Designing a minibinder against a LigA domain protein

The target was a bacterial protein containing the LigA subunit domain of the extradiol ring-cleavage dioxygenase LigAB. Its binding site was mostly helical, with a nonpolar patch bordered by charged and polar side chains. The binder was an 84-residue minibinder with three helices.

The target sequence, which may cover just one domain, was: MSNIFHDFDRPDSNPSMKEKEYSRILTAAVISEKFRKLLLSDPEMAVRMGFGGEAFHLDHADTHRLASIRATSLADFARQMNNTGAMVGIPCTAAD

The starting binder was: QLKRFLRRQGRMLKKAEKAVAKSLDLLQLFLIIVNLLYHATKKEIAKVGPGGIENMLLRINLRRLKRMIKRTEKYIAEAKAAAQ

Structure prediction before any mutation:
Amino acid sequence: MSNIFHDFDRPDSNPSMKEKEYSRILTAAVISEKFRKLLLSDPEMAVRMGFGGEAFHLDHADTHRLASIRATSLADFARQMNNTGAMVGIPCTAAD
Amino acid sequence: QLKRFLRRQGRMLKKAEKAVAKSLDLLQLFLIIVNLLYHATKKEIAKVGPGGIENMLLRINLRRLKRMIKRTEKYIAEAKAAAQ
Repeated sequence: MSNIFHDFDRPDSNPSMKEKEYSRILTAAVISEKFRKLLLSDPEMAVRMGFGGEAFHLDHADTHRLASIRATSLADFARQMNNTGAMVGIPCTAAD
Repeated sequence: QLKRFLRRQGRMLKKAEKAVAKSLDLLQLFLIIVNLLYHATKKEIAKVGPGGIENMLLRINLRRLKRMIKRTEKYIAEAKAAAQ
């Protein structure tokens, strides 16, 4: 009866939701130069503002970790995102 | 909610695929994005379990993502070969 609510008691312990949100952020940055520039200069603000009228659902700890990234390109931002533990478990050749 | 989410994801991925053009750096970025979604979809399938409409929709999306991954890997390999 209470096991479902236990998952909601740990907002940053849902890996599939976190991975989905990171992919949404990166995809928005590929599509929109304005969002990309904001993400590279102020990742916390970019997450708070959202994209396309939809907010990003990251907790404060994950948002803060993204804010520590110093990147000059979106590809570099994505690599650092993967390396700093903000997003882990992306295999180099995961497709299979 | 799931159907709407997957439709929006598909639209954004289509736009991103066009935007990455034949740039190796952007293709590698796109591969990261689609692998993130592929991994997340596999986890969601495991959580919802076999059978049902959610499982079916997620598996359709998984196949779509797999095709995108394979296509992107092919283009990356071709771009690397051309550079050597």

No experiment stood behind these structures or binding outcomes; all were computed predictions.

At the start, the binder's first helix lay against target T27, V30 and I31. Its second helix ran from target L74, past L26 and S23, to E19 and K20, which formed salt bridges with binder K43 and E44. Each trial was built on and compared with the best design so far, the incumbent.

The first trial was A16G, and the predicted call was worse. Binder A16, in the first helix, had rested on target V30, and with glycine the binder could not be placed reliably. Glycine removes the methyl group and loosens a helix, and either effect could have mattered. Alanine stayed.

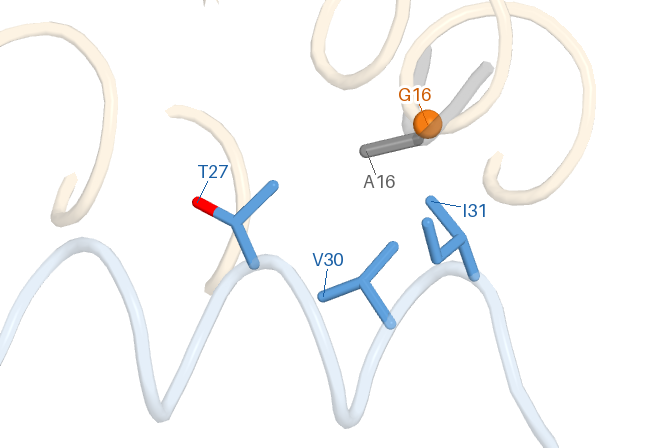
Binder replacement A16G beside target T27, V30 and I31, with the old side chain in gray, the new in orange and target residues in blue. Each close-up shows one of several predicted models, with close polar atoms joined by dashes; the text follows the consensus of the predictions, so the two can differ.

Carrying I33L and L36S, the design was predicted to be a weaker binder than the incumbent. In the second helix, I33 had touched target L26, while L36 had reached target E19, S23, M87 and I90. No dependable complex emerged, and the pair was dropped. Serine offers much less nonpolar surface, a plausible cause, although the altered branching at position 33 could also have contributed.

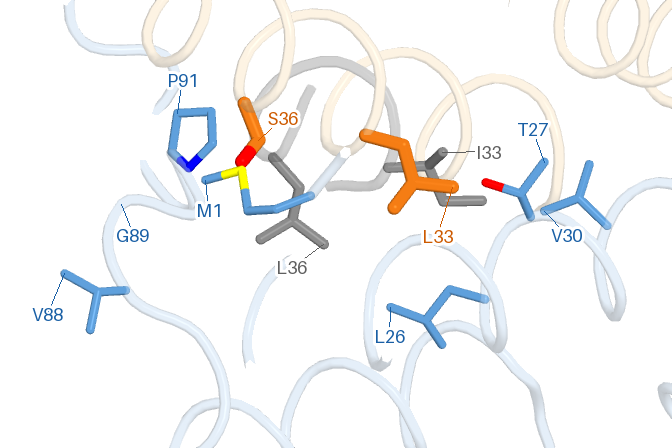
Binder L36S and I33L, with target residues including L26, T27 and V30.

What the A19I variant did to predicted binding was improve it. Binder A19, in the first helix, had only grazed target V30, whereas isoleucine settled against both V30 and I31. Binder I32 also picked up target C92. The larger side chain probably filled spare room over the nonpolar patch, and this variant became the incumbent.

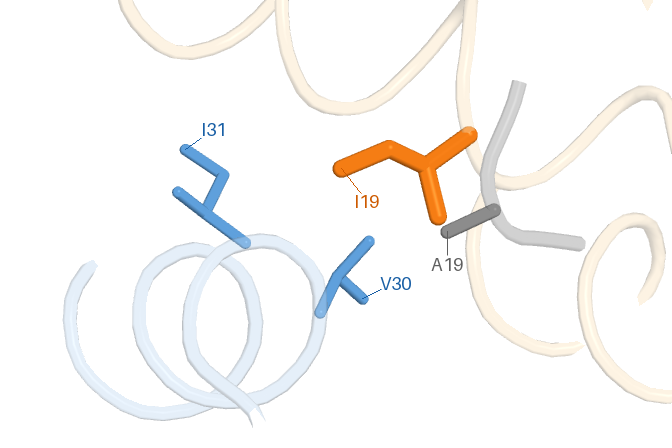
Binder A19I beside target V30 and I31.

The effect of A16I with L36W was a large fall in predicted binding. Binder A16 had sat against target V30, and binder L36 among target E19, Y22, S23, M87 and I90. With both enlarged, the binder found no convincing placement. Crowding at positions already in contact seemed likely, though neither replacement was tested alone. Neither was kept.

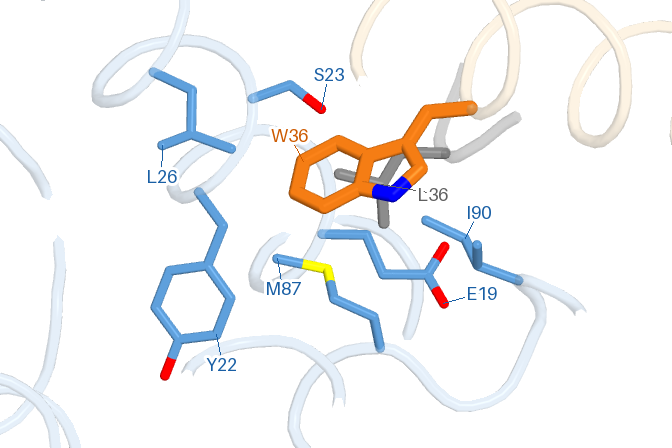
Binder L36W with target E19, Y22, S23, L26, M87 and I90.

For Q1S with L29A, the predicted call was far better. Binder position 1 had no lasting target contact either way. In the second helix, L29 had touched target L26, V30 and L74, and alanine retained only L74. The binder shifted, and its D25 gained hydrogen bonds to target S73 and the backbone of L74 and A75. Meanwhile, binder R8 gave up packing against target E54, and binder M12 against target T27 and F51. A smaller residue may have let the helix seat differently, but the credit belonged to the pair, which entered the incumbent together.

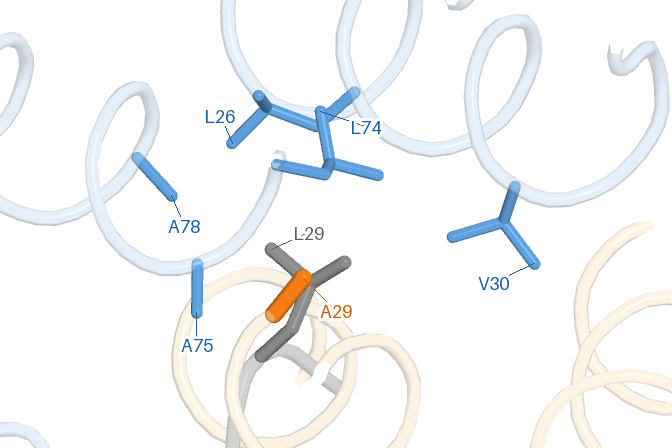
Binder L29A with target L26, V30, L74, A75 and A78.

Carrying L31D and E73Q, the design was expected to bind much like the incumbent. Binder L31, in the second helix, had leaned on target C92, which aspartate only brushed. Position 73, in the third helix, skimmed target T93 before and after. The backbone of binder A40 gained a hydrogen bond to target E19, but with no net benefit the incumbent stood.

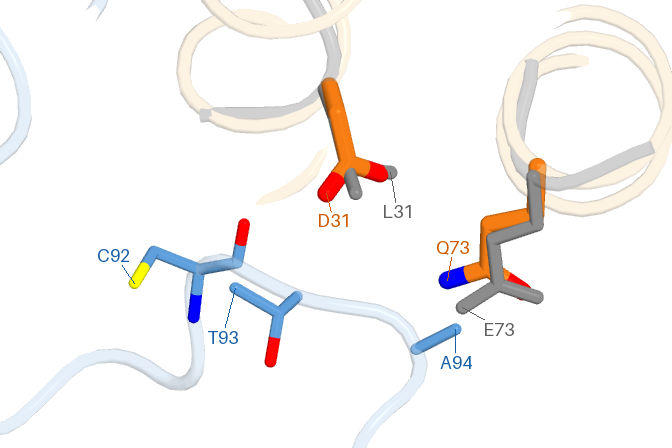
Binder E73Q and L31D near target C92, T93 and A94.

What S1K did to modelled binding was reduce it. Neither residue at the binder's tip held a steady contact, although binder L2 and E44 both lost touch with target F8. The contacts at position 1 did not explain the result, and serine stayed.

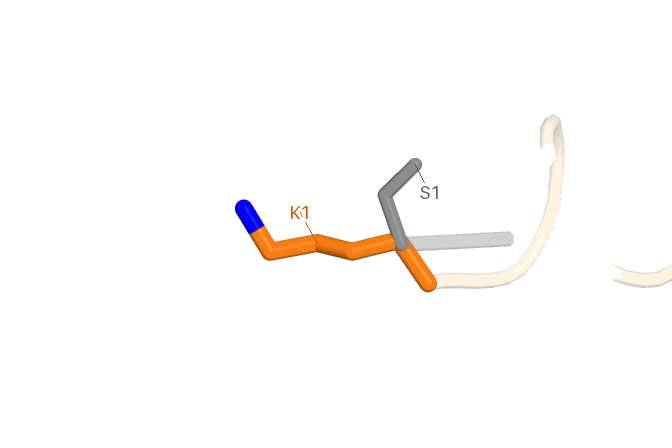
Binder S1K, with no target residue near enough to draw.

The combination of R7K and I60K left predicted engagement comparable to the incumbent's. These positions, in the first and third helices, made no consistent target contact in either form. Binder Q28 lost a hydrogen bond to target R79, and binder E44 its contact with target F8, without evident cost. The pair was not adopted.

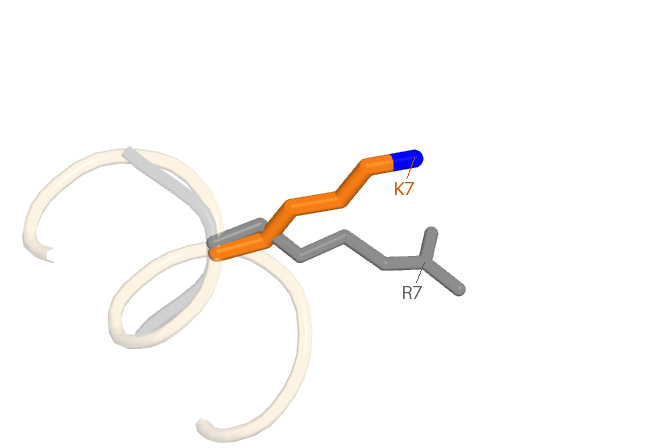
Binder R7K, with no target residue within drawing distance.

For L26V with E54D, the computed call was far worse. Binder L26, in the second helix, had lain against target R36, while valine met target V30 instead. In the third helix, shortening binder E54 removed its contact with target I4. The binder moved, bringing its M12 onto target T27 but separating its L2, Q28 and L36 from target F8, R79 and E19, respectively. Valine's shorter reach and poorer fit to helices may have unsettled the interface, though the trial could not apportion blame. Both replacements were discarded.

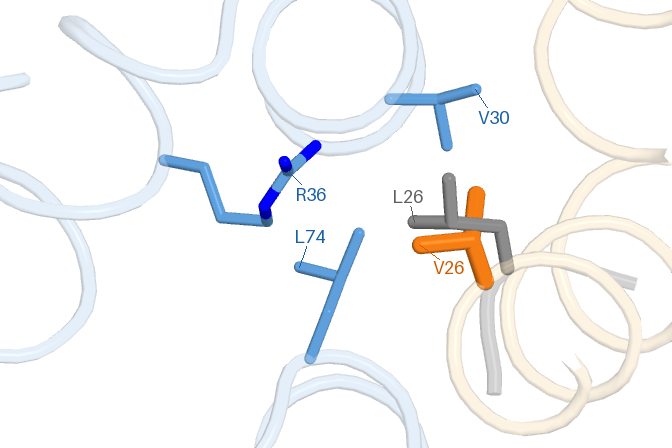
Binder L26V with target V30, R36 and L74.

Carrying E54Y alone, the binder was predicted to be about as strong as the incumbent, which stayed. Tyrosine also lost the contact with target I4, and the hydrogen bond from binder Q28 to target R79 went again. Both therefore looked dispensable, pointing toward L26V as the likelier problem in the previous trial.

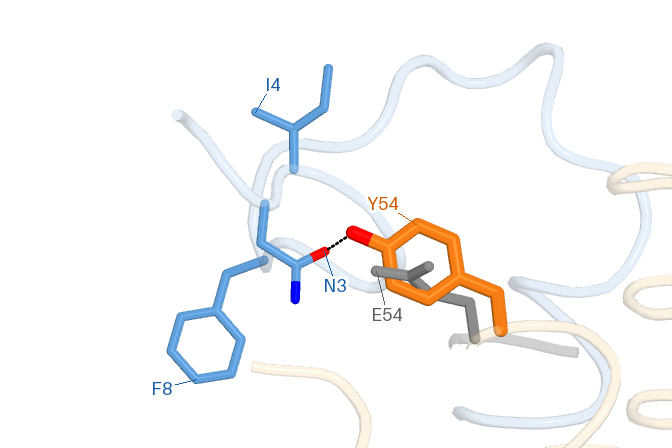
Binder E54Y near target N3, I4 and F8.

What L37N and K47N did to predicted binding was essentially nothing. In the second helix, position 37 traded packing against target S23 for a hydrogen bond to it, and position 47 lost faint contacts with target D7, N14 and P15. Binder L36 gained target I90, while binder Q28 lost its bond to target R79. The exchanges may have balanced, since serine can accommodate a polar partner. The incumbent was unchanged.

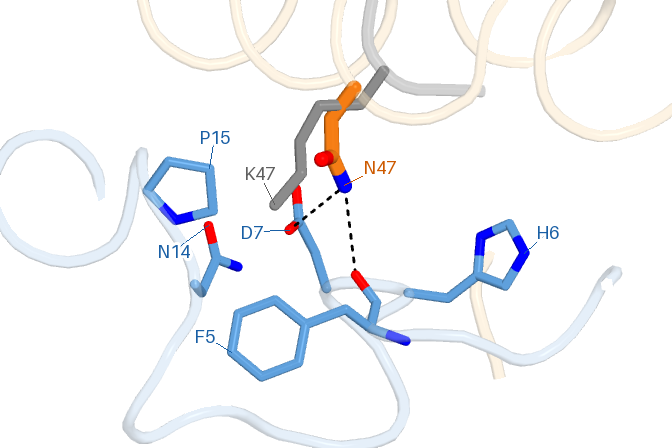
Binder K47N with target F5, H6, D7, N14 and P15.

The effect of M12E with Q28E on computed engagement was negligible. Binder position 12, in the first helix, only grazed target T27 and I31 with either side chain. Position 28, in the second, converted its hydrogen bond with target R79 into a salt bridge, and binder H39 gained contact with target E19. The cost of drawing charges out of water may have offset the new attraction. Neither replacement went forward.

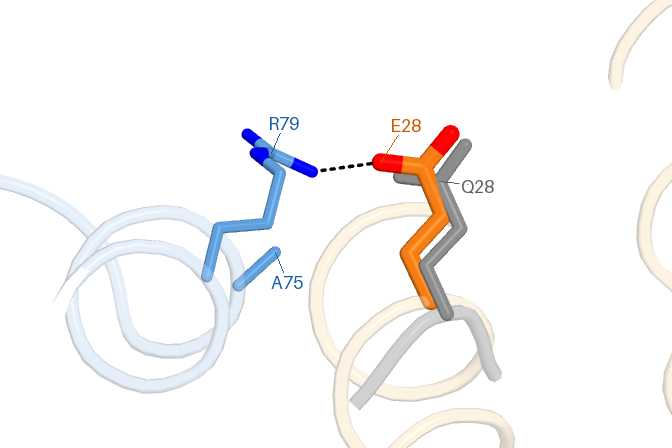
Binder Q28E beside target A75 and R79.

For E73R, the predicted call was no real difference. A glancing contact with target T93 became one with A95, and binder E44 lost target F8. This third-helix position seemed too peripheral for its charge to matter, and glutamate remained.

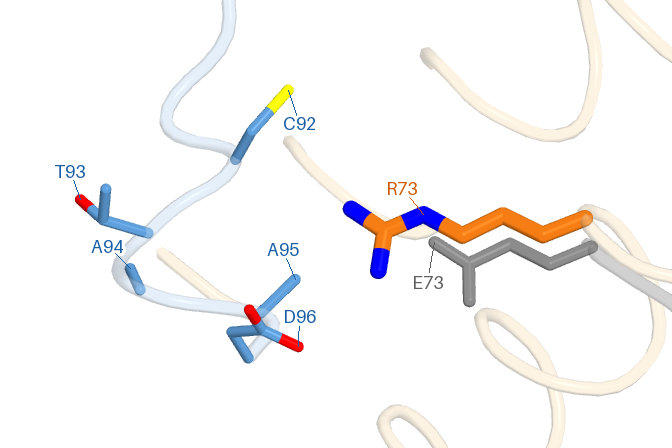
Binder E73R alongside target C92 through D96.

Carrying V20A and H39S, the design was predicted to be a stronger binder than the incumbent. Alanine at binder position 20, in the first helix, kept little of valine's contact with target V30. In the second helix, H39 had rested on target I90, whereas serine formed a hydrogen bond to target E19. Binder A16 gained target I31, and binder A40 gained target S16 and a backbone hydrogen bond to E19. The smaller side chains may together have allowed a closer fit, and both entered the incumbent.

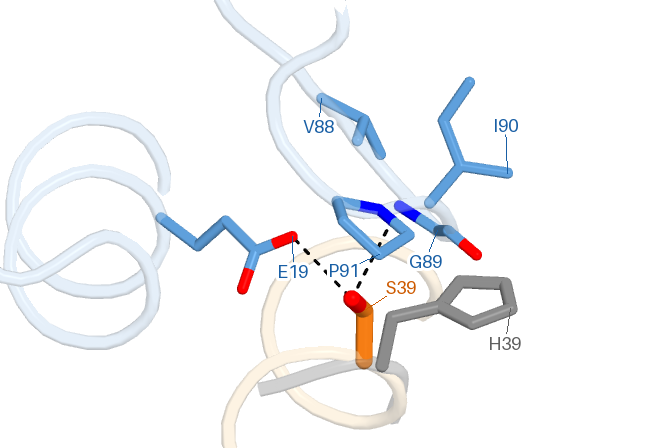
Binder H39S with target E19 and V88 through P91.

What F5W and L36Y did to expected binding was reduce it. In the first helix, tryptophan pressed against target K20, which phenylalanine had scarcely reached. Tyrosine at binder position 36 kept target E19 but exchanged Y22 and S23 for A86 and M87. Although binder M12 gained target F51, binder I33 and L37 lost target T27 and K20, respectively, and binder S39 lost its bond to target E19. Added bulk may have disturbed the second helix's seating, and the pair was rejected.

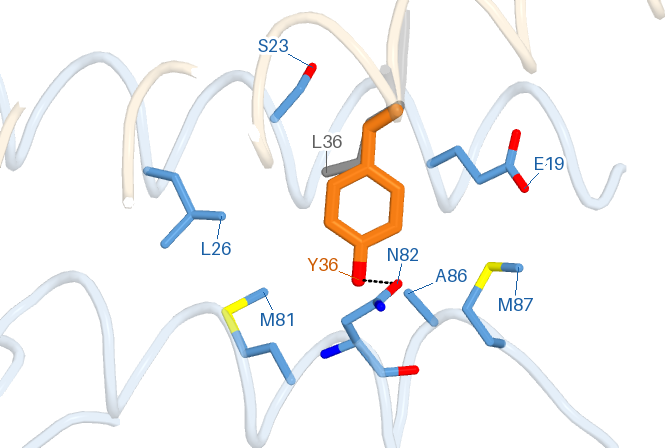
Binder L36Y with target residues including E19, S23, A86 and M87.

With L2T, predicted engagement was comparable to the incumbent's. This position in the binder's opening loop had no stable target partner before or after, which fitted the outcome, although binder L26 lost contact with target L74. Leucine stayed.

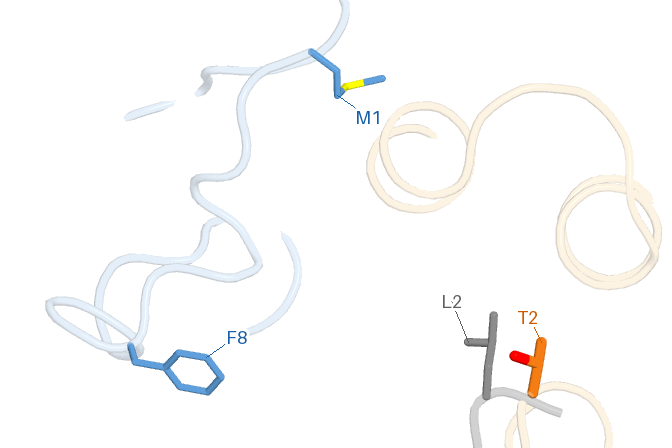
Binder L2T near target M1 and F8.

For I19L with E54D, the modelled call was about the same. Leucine at binder position 19 kept target I31 but lost V30, and binder L26 lost target L74. Binder position 54 had no steady contact in either form. Another large aliphatic residue thus seemed acceptable at 19, and the tolerance of E54D here added to the suspicion on L26V. The incumbent held.

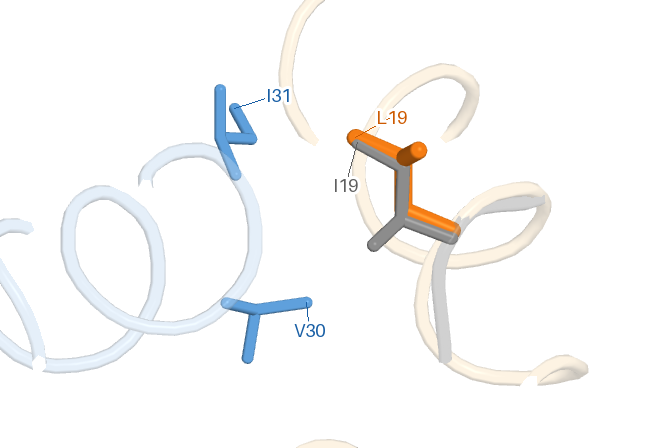
Binder I19L beside target V30 and I31.

Carrying L2F and Q28M, the design was predicted to bind much as the incumbent did. Binder position 2 again found no lasting partner. Methionine at 28 gave up the hydrogen bond to target R79 and only brushed A75 and R79, a further suggestion that this bond was optional. Neither replacement was retained.

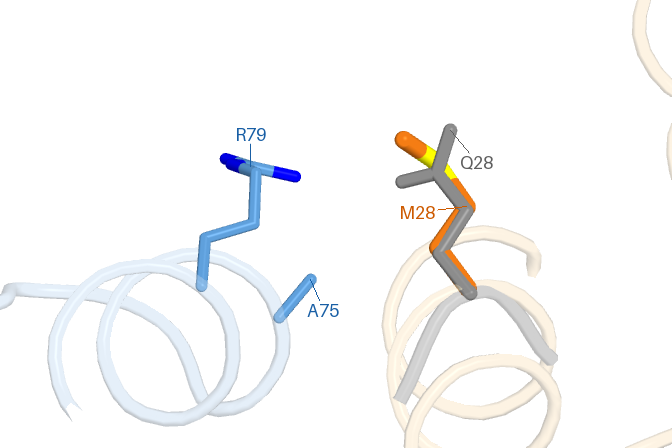
Binder Q28M beside target A75 and R79.

The best design overall carried Q1S, A19I, V20A, L29A and H39S. Its predicted binding was far better than the start's, and its interface was modelled with confidence.

Its sequence was: SLKRFLRRQGRMLKKAEKIAAKSLDLLQAFLIIVNLLYSATKKEIAKVGPGGIENMLLRINLRRLKRMIKRTEKYIAEAKAAAQ

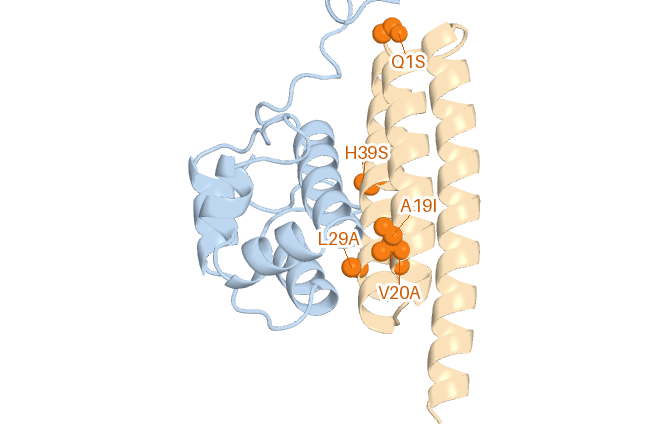
The whole final complex, with the target in pale blue, the binder in pale orange and side chains differing from the start as orange spheres.

Taken together, the predictions favored a binder that covered target V30 and I31 with alanine at position 16 and a large aliphatic side chain at 19. Along the second helix, they favored leucine at 26 against target R36 and L74, and alanine at 29, with binder D25 hydrogen-bonded to target S73 and the adjoining backbone. Binder I32, I33 and L36 continued the packing, while binder K43 and E44 paired with target E19 and K20, although those salt bridges were never tested directly. Small residues at binder positions 20 and 39 were favored together, with serine at 39 bonding to target E19.

The predictions argued against glycine at binder position 16 and lysine at 1. They also disfavored variants with isoleucine at 16, valine at 26, or serine or a bulky aromatic at 36, though that evidence, like the support for alanine at 29, came from paired replacements. Binder positions 2, 28 and 73 appeared permissive. What the modelled target favored was side-chain size matched to the room available, with polar partners at both ends of the nonpolar contact.